Client: Which surface of the target does the binder cover?

Consultant: A largely hydrophobic patch, bordered by loops and charged side chains, on a putative nucleic acid-binding protein from an unclassified Mucilaginibacter.

Client: The sequence of the target is: MIVVADTNILFSACLTPDNRIFEILFSTSPKLQLISSYYAIEELRQHKAKLIRLSKHSEQEIEILLMAVLKQIDFFGEDIIEKKYWIEADNLTKGVDSKDISFVALALKTNAMLWTGDKKLVNHLKTLNFENIINTSELYALLSIDN

The starting minibinder is: MEELDRRIDEVIAALKAVAPDSPLAKRFERLADYVQERADSPEFAIKKMRRLLEFGQMLAEQYEKEARQ

Co-folded model of the target and the binder:
């Protein structure tokens, strides 16, 4: 199973005391492949000061956290995604935050589940019959059943 | 795998000694317990266990540095 993590999942790994995201990231399941767009790395770096402030962790703790989180994910450049997937993703993300287009495009290309906790995005995508979506609780439960 | 488990246990002990009240150290300790309990296949678990060890070592080294200051 291929799963695309969005930027908000990676932010949540640093911000929430709930360890389920960490437990998914460090899952030993041979069936799980976590991927994302390099765009997420750029967003995390741009908002490092916000991560430090909101997490109540030191800068050094955040740097260690980010390294640990990012090492669990295979990142792809946006240049590997064919234009047809960008067009489809653009159509699917009209009316919601355009920063999500990269993750939707990558999910379309790879036939992956989009891992997101953004309820607005989820509700919007479902109205357009995009149902390859999974939240943290669903993904965590799925991994618990498999092993 | 026994070596990786032992080294992770050593990191947990170090974190409990140097930063017993750190919320992040406690999150690492819970994560390590979860991973060690579920790592039943060496082929797929070794990569994750090594990365877990790296994460814990970096935390322990940072807190030990802070304790010397």
């Amino acid at each position: 199973m291929i799963v695309v993590a969005d930027t908000n999942i990676l932010f949540s790994a640093c911000l929430t005391p709930d360890n389920r995201i960490f437990e998914i990231l460090f899952s030993t399941s041979p069936k799980l492949q976590l991927i994302s767009s390099y765009y997420a790395i750029e967003e995390l770096r741009q908002h490092k000061a916000k991560l430090i402030r909101l997490s109540k962790h030191s800068e050094q703790e955040i740097e260690i956290l980010l390294m640990a989180v990012l090492k669990q994910i295979d990142f792809f450049g946006e240049d590997i995604i064919e234009k047809k997937y960008w067009i489809e993703a653009d159509n699917l993300t009209k009316g919601v935050d355009s920063k999500d287009i990269s993750f939707v495009a990558l999910a379309l290309k790879t036939n992956a589940m989009l891992w997101t906790g953004d309820k607005k995005l989820v509700n919007h995508l479902k109205t357009l019959n995009f149902e390859n979506i999974i939240n943290t609780s669903e993904l965590y439960a799925l991994l618990s059943i498999d092993n | 795998m026994e070596e990786l488990d032992r080294r992770i246990d050593e990191v947990i002990a170090a974190l409990k000694a140097v930063a017993p009240d750190s919320p992040l150290a406690k999150r690492f300790e819970r994560l390590a317990d979860y991973v060690q309990e579920r790592a039943d296949s060496p082929e797929f678990a070794i990569k994750k266990m090594r990365r877990l060890l790296e994460f814990g070592q970096m935390l322990a080294e940072q807190y030990e540095k802070e304790a010397r200051q």

How do they meet?

Consultant: The binder's second and third helices lie across the target's Phe22, Phe26, Ile64 and Leu65, with Glu61 and Lys71 at the edges. All structures and binding effects here are computer predictions, not laboratory measurements. Each variant is compared with the parent sequence, the best design so far.

Client: What happens with alanine 45 to leucine plus tyrosine 63 to glutamine, both in the third helix?

Consultant: Computed binding goes down sharply. In the parent sequence, Ala45 grazes the target's Thr28, while Tyr63 rests against the target's Glu61 and hydrogen-bonds to it. The variant has no reliable placement, so its contacts cannot explain the loss.

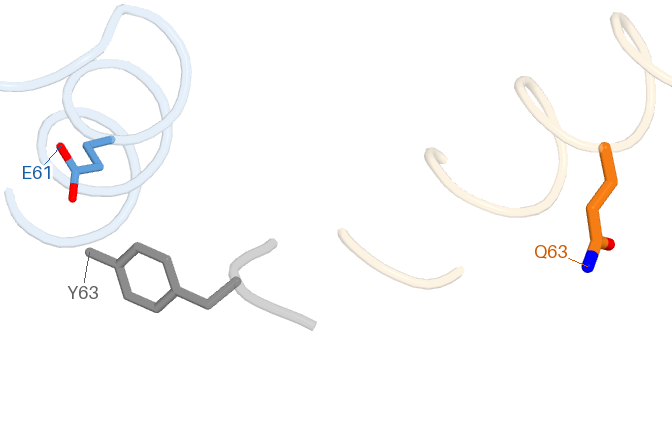
Tyrosine 63 to glutamine near target Glu61, overlaid on the parent's pose, with the old side chain gray, the new one orange and target residues blue. Throughout, dashed lines are the polar contacts of just the one model drawn; the discussion ignores those that don't recur across predictions.

Client: And alanine 45 to serine alone?

Consultant: That is predicted to boost binding, and it becomes the parent sequence. Serine adds a small hydroxyl group but only brushes the target's Thr28, as alanine does, so the contacts leave the gain unexplained.

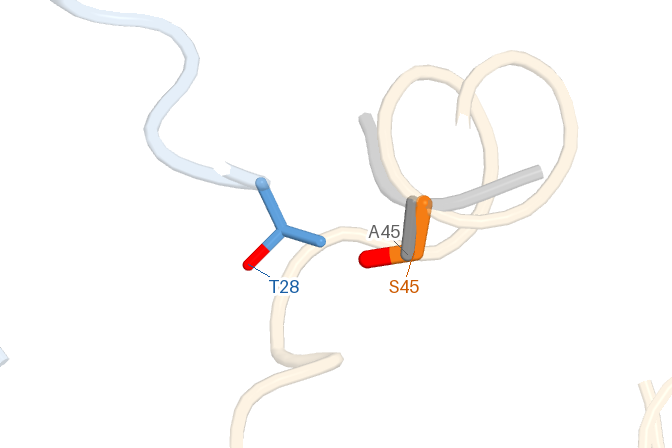
Alanine 45 to serine beside target Thr28.

Client: What about phenylalanine 44 to valine with methionine 58 to alanine?

Consultant: This is a better predicted binder, and both substitutions carry forward. Val44 keeps the target's Thr28 and Pro30 but gives up Ser29; further along the third helix, Ala58 keeps the target's Ile64 but gives up Met67. Bulk seems unnecessary at these positions, though neither substitution can take sole credit.

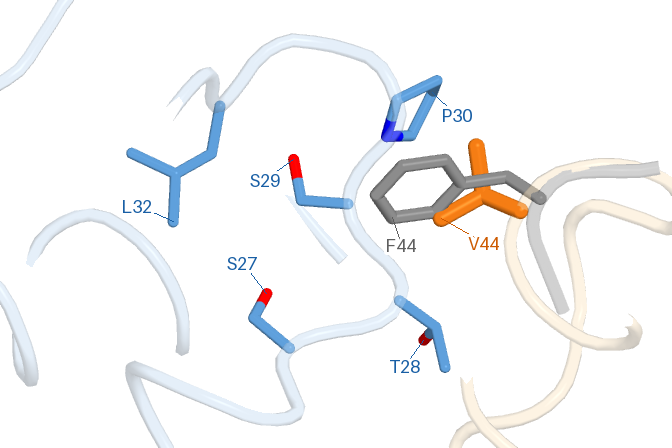
Phenylalanine 44 to valine near target Thr28, Ser29 and Pro30.

Client: How does leucine 52 to tyrosine fare?

Consultant: Computed binding goes down. Either side chain lies against the target's Phe26, which the binder's Phe55 now touches too. However, the binder's Arg27, Arg30 and Arg38 lose hydrogen bonds to the target's Asn19, Pro17 and Thr28, respectively. The larger ring may nudge the second helix out of place.

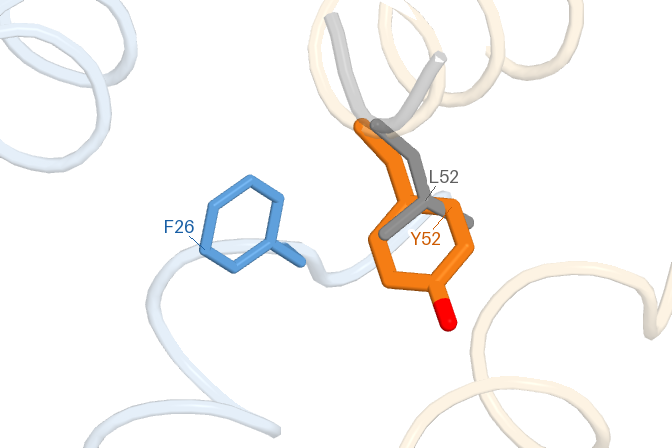
Leucine 52 to tyrosine against target Phe26.

Client: Suppose we take glutamine 62 to asparagine and tyrosine 63 to glutamate?

Consultant: Predicted binding is essentially unchanged, so the parent sequence stays. Asn62 retains the target's Gln60 and Ile64, while Glu63 replaces the hydrogen bond to the target's Glu61 with a nearby like charge. New contacts from binder Arg27 to target Asn19, and binder Phe55 to target Phe22, may compensate.

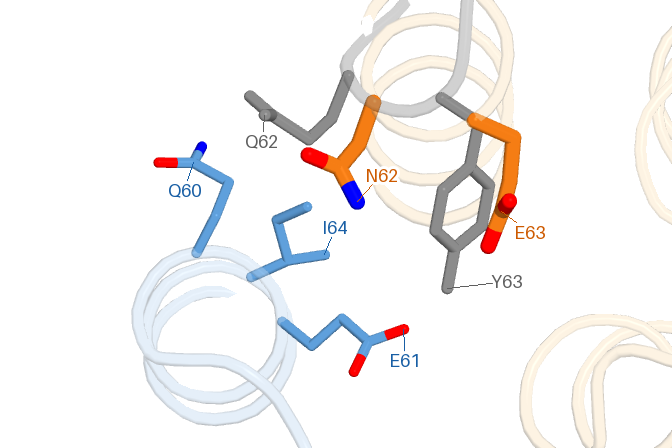
Glutamine 62 to asparagine and tyrosine 63 to glutamate, with target Gln60, Glu61 and Ile64.

Client: In the second helix, what of leucine 31 to valine and arginine 38 to tyrosine?

Consultant: The pair is predicted to diminish binding. The shorter Val31 still reaches the target's Phe22 and Phe26, but no longer Glu23. Tyr38 preserves the backbone hydrogen bond to the target's Thr28. Thinner packing at 31 is a plausible cause, though losing the arginine could also matter.

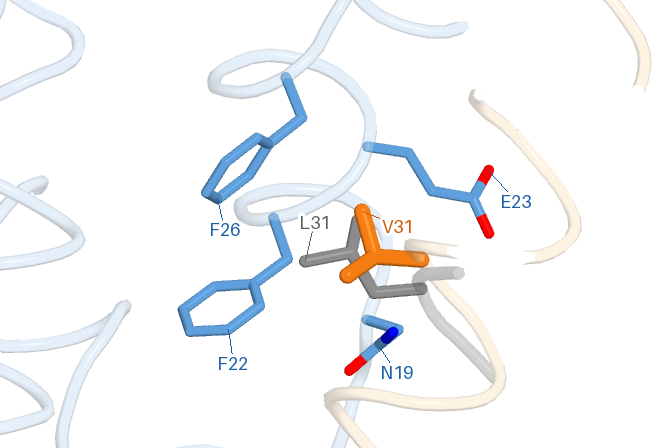
Leucine 31 to valine among target Phe22, Glu23 and Phe26.

Client: And alanine 39 to glutamine, in a loop, with tyrosine 63 to asparagine?

Consultant: That makes a much poorer predicted binder. Gln39 loses alanine's faint contact with the target's Thr28, and Asn63 hardly reaches the target's Glu61. The binder's Arg38 and Val44 also let go of Thr28, and its Lys48 loses a hydrogen bond to the target's Leu25 backbone. Both ends of the interface appear loosened.

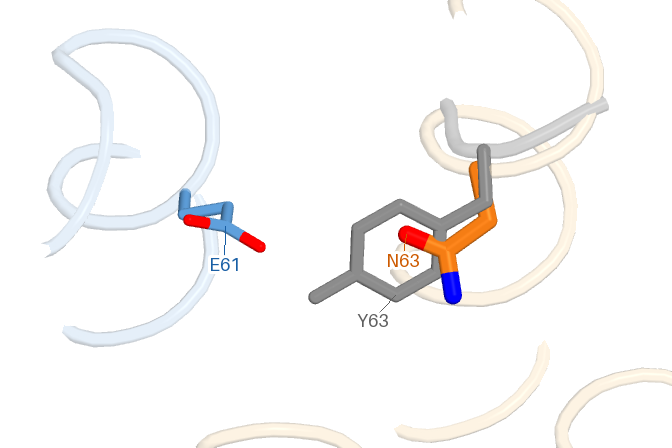
Tyrosine 63 to asparagine near target Glu61.

Client: What follows from arginine 27 to leucine with tyrosine 63 to phenylalanine?

Consultant: Computed binding falls. From the second helix, Arg27 hydrogen-bonds to the target's Asn19 and the backbone of Ala13 and Thr16. Leucine keeps only the packing against the target's Pro17 and Phe22. Phe63 likewise touches the target's Glu61 without a hydrogen bond. Nonpolar contact seems an inadequate replacement for these polar links.

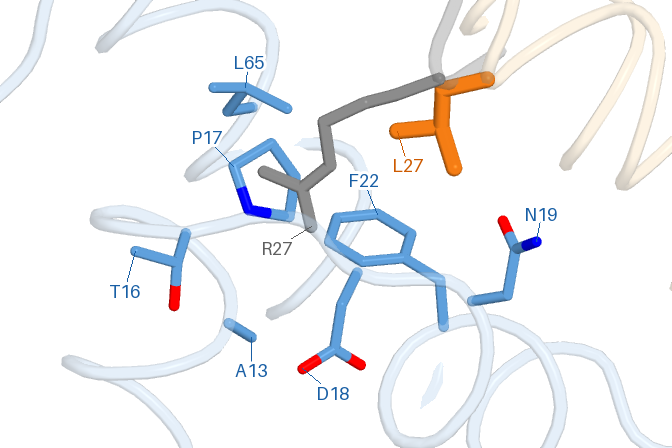
Arginine 27 to leucine near target Ala13, Thr16, Pro17, Asn19 and Phe22.

Client: How about arginine 51 to asparagine and leucine 59 to threonine, in the third helix?

Consultant: Computed binding holds about level, and neither is kept. Asn51 trades contact with the target's Lys71 for packing and a hydrogen bond at Gln72. Thr59 only skims the target's Ile64, which leucine meets properly. A polar gain may offset a hydrophobic loss.

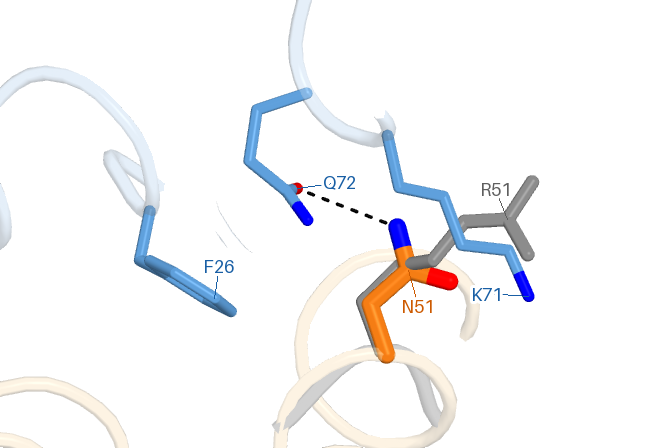
Arginine 51 to asparagine near target Lys71 and Gln72.

Client: What about leucine 24 to tyrosine with arginine 30 to leucine, in the second helix?

Consultant: Together they are predicted to diminish binding greatly. Tyr24 keeps the target's Glu61 and Leu65, adding His57 and a hydrogen bond to the Cys14 backbone. Leu30 forfeits arginine's hydrogen bond to the target's Pro17 backbone and just grazes Asn19. That loss or crowding by tyrosine could be responsible; extra contacts do not guarantee a better fit.

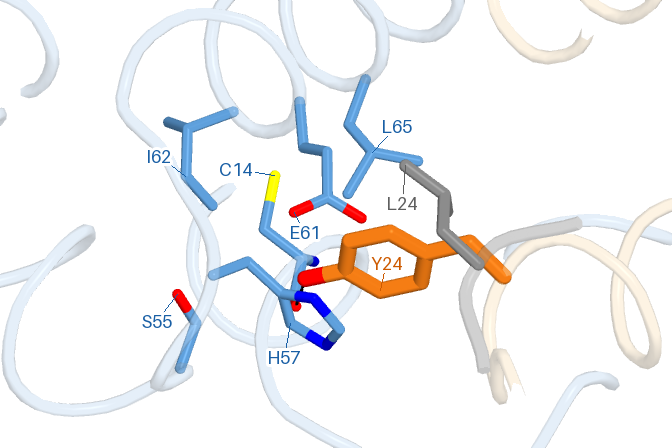
Leucine 24 to tyrosine among target Cys14, His57, Glu61 and Leu65.

Client: And leucine 24 to proline with phenylalanine 55 to tyrosine?

Consultant: Computed binding drops steeply, and no dependable arrangement emerges. In the parent sequence, Leu24 meets the target's Glu61 and Leu65, while Phe55 covers its Ile64, Leu65 and Ala68. Proline can distort a helix, and a hydroxyl is costly to bury, but both explanations are conjecture.

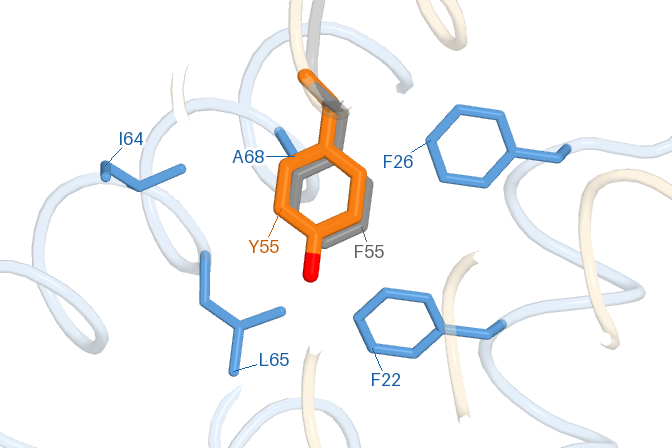
Phenylalanine 55 to tyrosine near target Ile64, Leu65 and Ala68.

Client: What do arginine 38 to tryptophan and glutamate 54 to arginine do?

Consultant: They yield a far poorer predicted binder. Trp38 keeps the backbone hydrogen bond to the target's Thr28 and adds contact with Asn147. In the third helix, reversing the charge at 54 removes the salt bridge to the target's Lys71, and the binder's Arg51 leaves that lysine too. An acid probably suits this edge better.

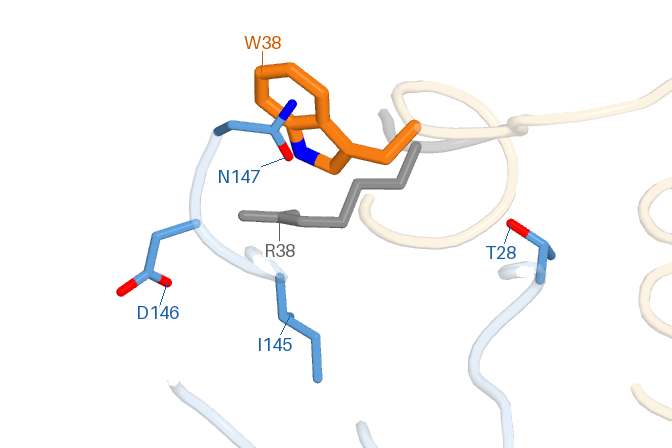
Arginine 38 to tryptophan near target Thr28 and Asn147.

Client: And arginine 27 to isoleucine with glutamate 54 to glutamine?

Consultant: Computed binding goes down. Ile27 touches the target's Pro17 and Phe22 but makes none of arginine's hydrogen bonds, and Gln54 reduces the salt bridge with the target's Lys71 to a hydrogen bond. The binder's Arg30, Tyr34 and Arg38 also lose contacts, suggesting a less secure second helix.

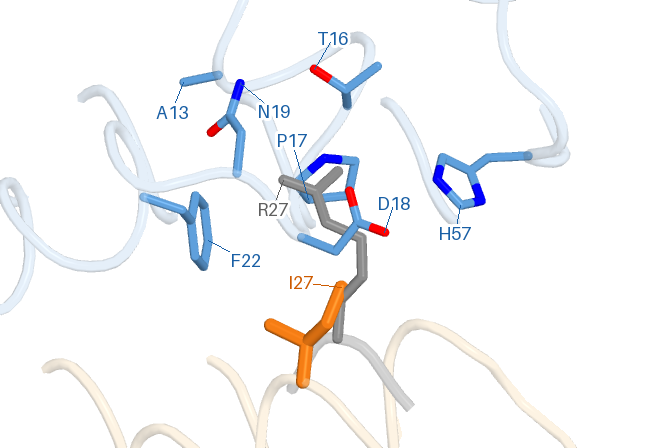
Arginine 27 to isoleucine near target Ala13, Thr16, Pro17, Asn19 and Phe22.

Client: What comes of leucine 59 to alanine plus glutamine 62 to glutamate?

Consultant: A large fall in computed binding. Ala59 scarcely reaches the target's Ile64, whereas Glu62 still lies against its Gln60 and Ile64. Threonine at 59 also loses that packing without such a fall, so alanine's smaller size or the added negative charge near the target's Glu61 may matter.

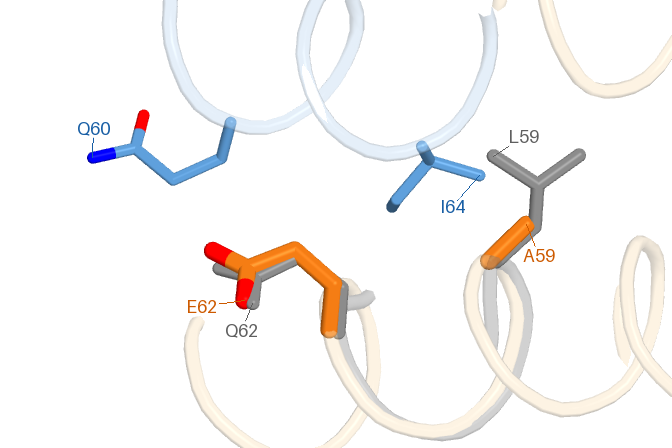
Leucine 59 to alanine and glutamine 62 to glutamate, beside target Gln60 and Ile64.

Client: How does serine 22 to arginine do with arginine 51 to asparagine?

Consultant: Computed binding goes up, and both join the parent sequence. From the loop before the second helix, Arg22 forms a salt bridge with the target's Glu61, which serine only brushes. Asn51 keeps contact with the target's Lys71 and adds packing and a hydrogen bond at Gln72. Both look chemically well matched, but neither is isolated.

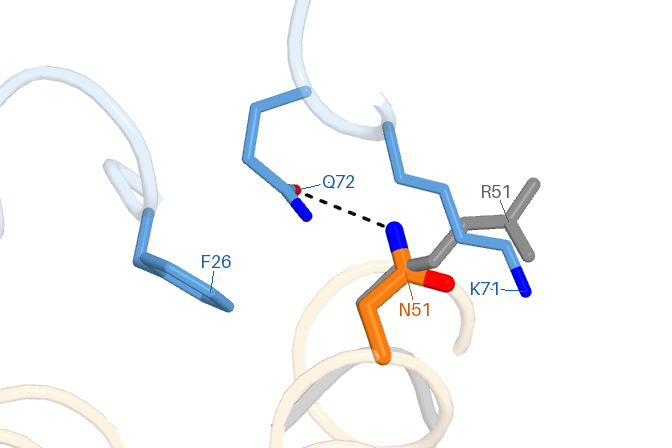
Arginine 51 to asparagine beside target Lys71 and Gln72.

Client: What about tyrosine 34 to isoleucine and arginine 38 to valine?

Consultant: These are predicted to diminish binding severely. Ile34 still meets the target's Glu23, but Val38 loses the backbone hydrogen bond to its Thr28, and the binder's Arg30 loses its bond to the target's Pro17. Both new side chains branch close to the backbone, which may unsettle the second helix.

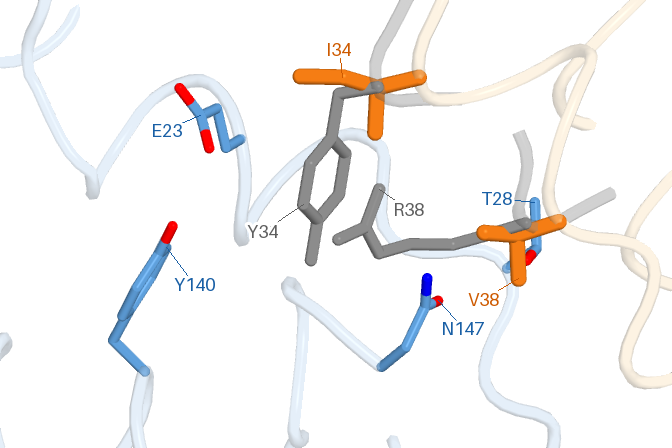
Tyrosine 34 to isoleucine and arginine 38 to valine, with target Glu23, Thr28 and Asn147.

Client: And leucine 31 to tyrosine with leucine 52 to isoleucine?

Consultant: The variant is a poorer predicted binder. Tyr31 keeps the target's Phe22 and hydrogen-bonds to its Pro17 backbone, but abandons Glu23 and Phe26. Ile52 stays on the target's Phe26. Although binder Arg30 gains a salt bridge to target Asp18, binder Arg27 loses target Asn19 and Phe22, perhaps displaced by the tyrosine.

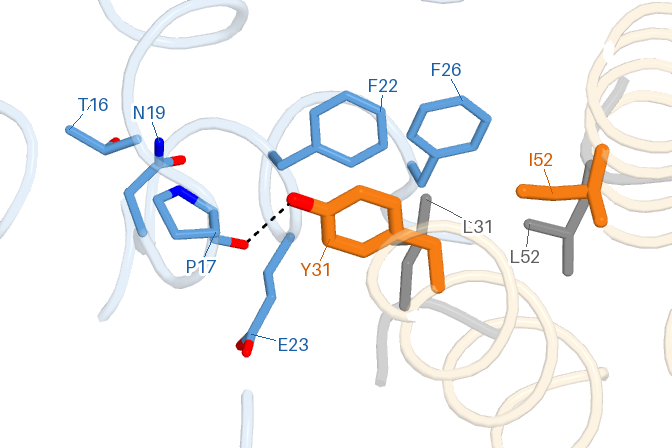
Leucine 31 to tyrosine and leucine 52 to isoleucine, near target Pro17, Phe22, Glu23 and Phe26.

Client: What if arginine 27 to lysine accompanies leucine 52 to isoleucine?

Consultant: That is predicted to diminish binding. Lys27 hydrogen-bonds to the target's Thr16 backbone and Asn19, but misses Ala13 and Pro17. Ile52 again holds the target's Phe26, while the binder's Leu31 slips off the target's Glu23. Arginine's broad tip probably bridges this loop better, though isoleucine may share the blame.

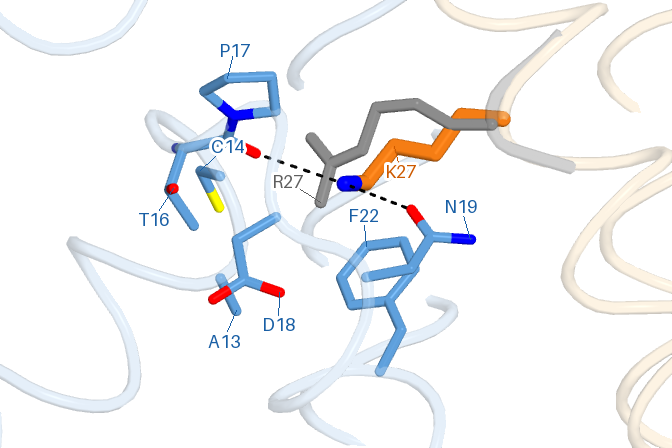
Arginine 27 to lysine near target Ala13, Thr16, Pro17, Asn19 and Phe22.

Client: Which design is best overall?

Consultant: The one carrying serine 22 to arginine, phenylalanine 44 to valine, alanine 45 to serine, arginine 51 to asparagine and methionine 58 to alanine. It is a far better predicted binder than the start, with a confidently modelled interface.

Its sequence is: MEELDRRIDEVIAALKAVAPDRPLAKRFERLADYVQERADSPEVSIKKMRNLLEFGQALAEQYEKEARQ

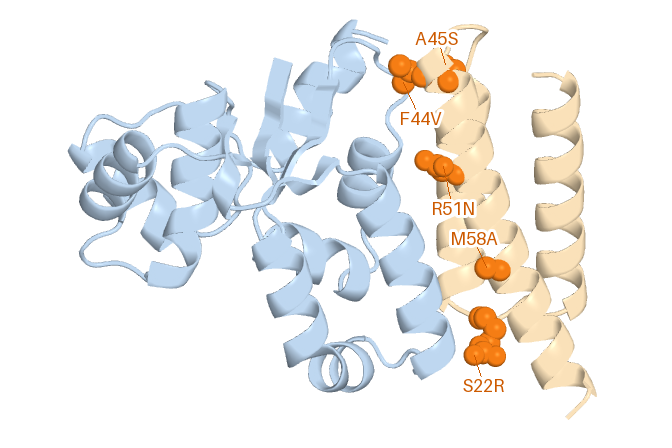
The final complex, with the target pale blue, the binder pale orange and side chains that differ from the start as orange spheres.

Client: So what does this target want from a binder?

Consultant: The predictions favor a hydrophobic center: binder Leu31 and Leu52 on the target's Phe26, with Leu24, Phe55 and Leu59 over its Ile64 and Leu65 region. Around that, they favor binder Arg27 and Arg30 hydrogen-bonding to the target backbone around Pro17, Arg22 opposite target Glu61, Glu54 opposite target Lys71, and Asn51 beside target Gln72. Small side chains suit binder positions 44, 45 and 58.

They disfavor tyrosine at 52 and, with less certainty because the substitutions come in pairs, resizing Leu24 or Leu31, replacing Arg27, Arg30 or Arg38, and removing the negative charge at 54. Tyr63 is a reasonable default, though one variant does as well without it.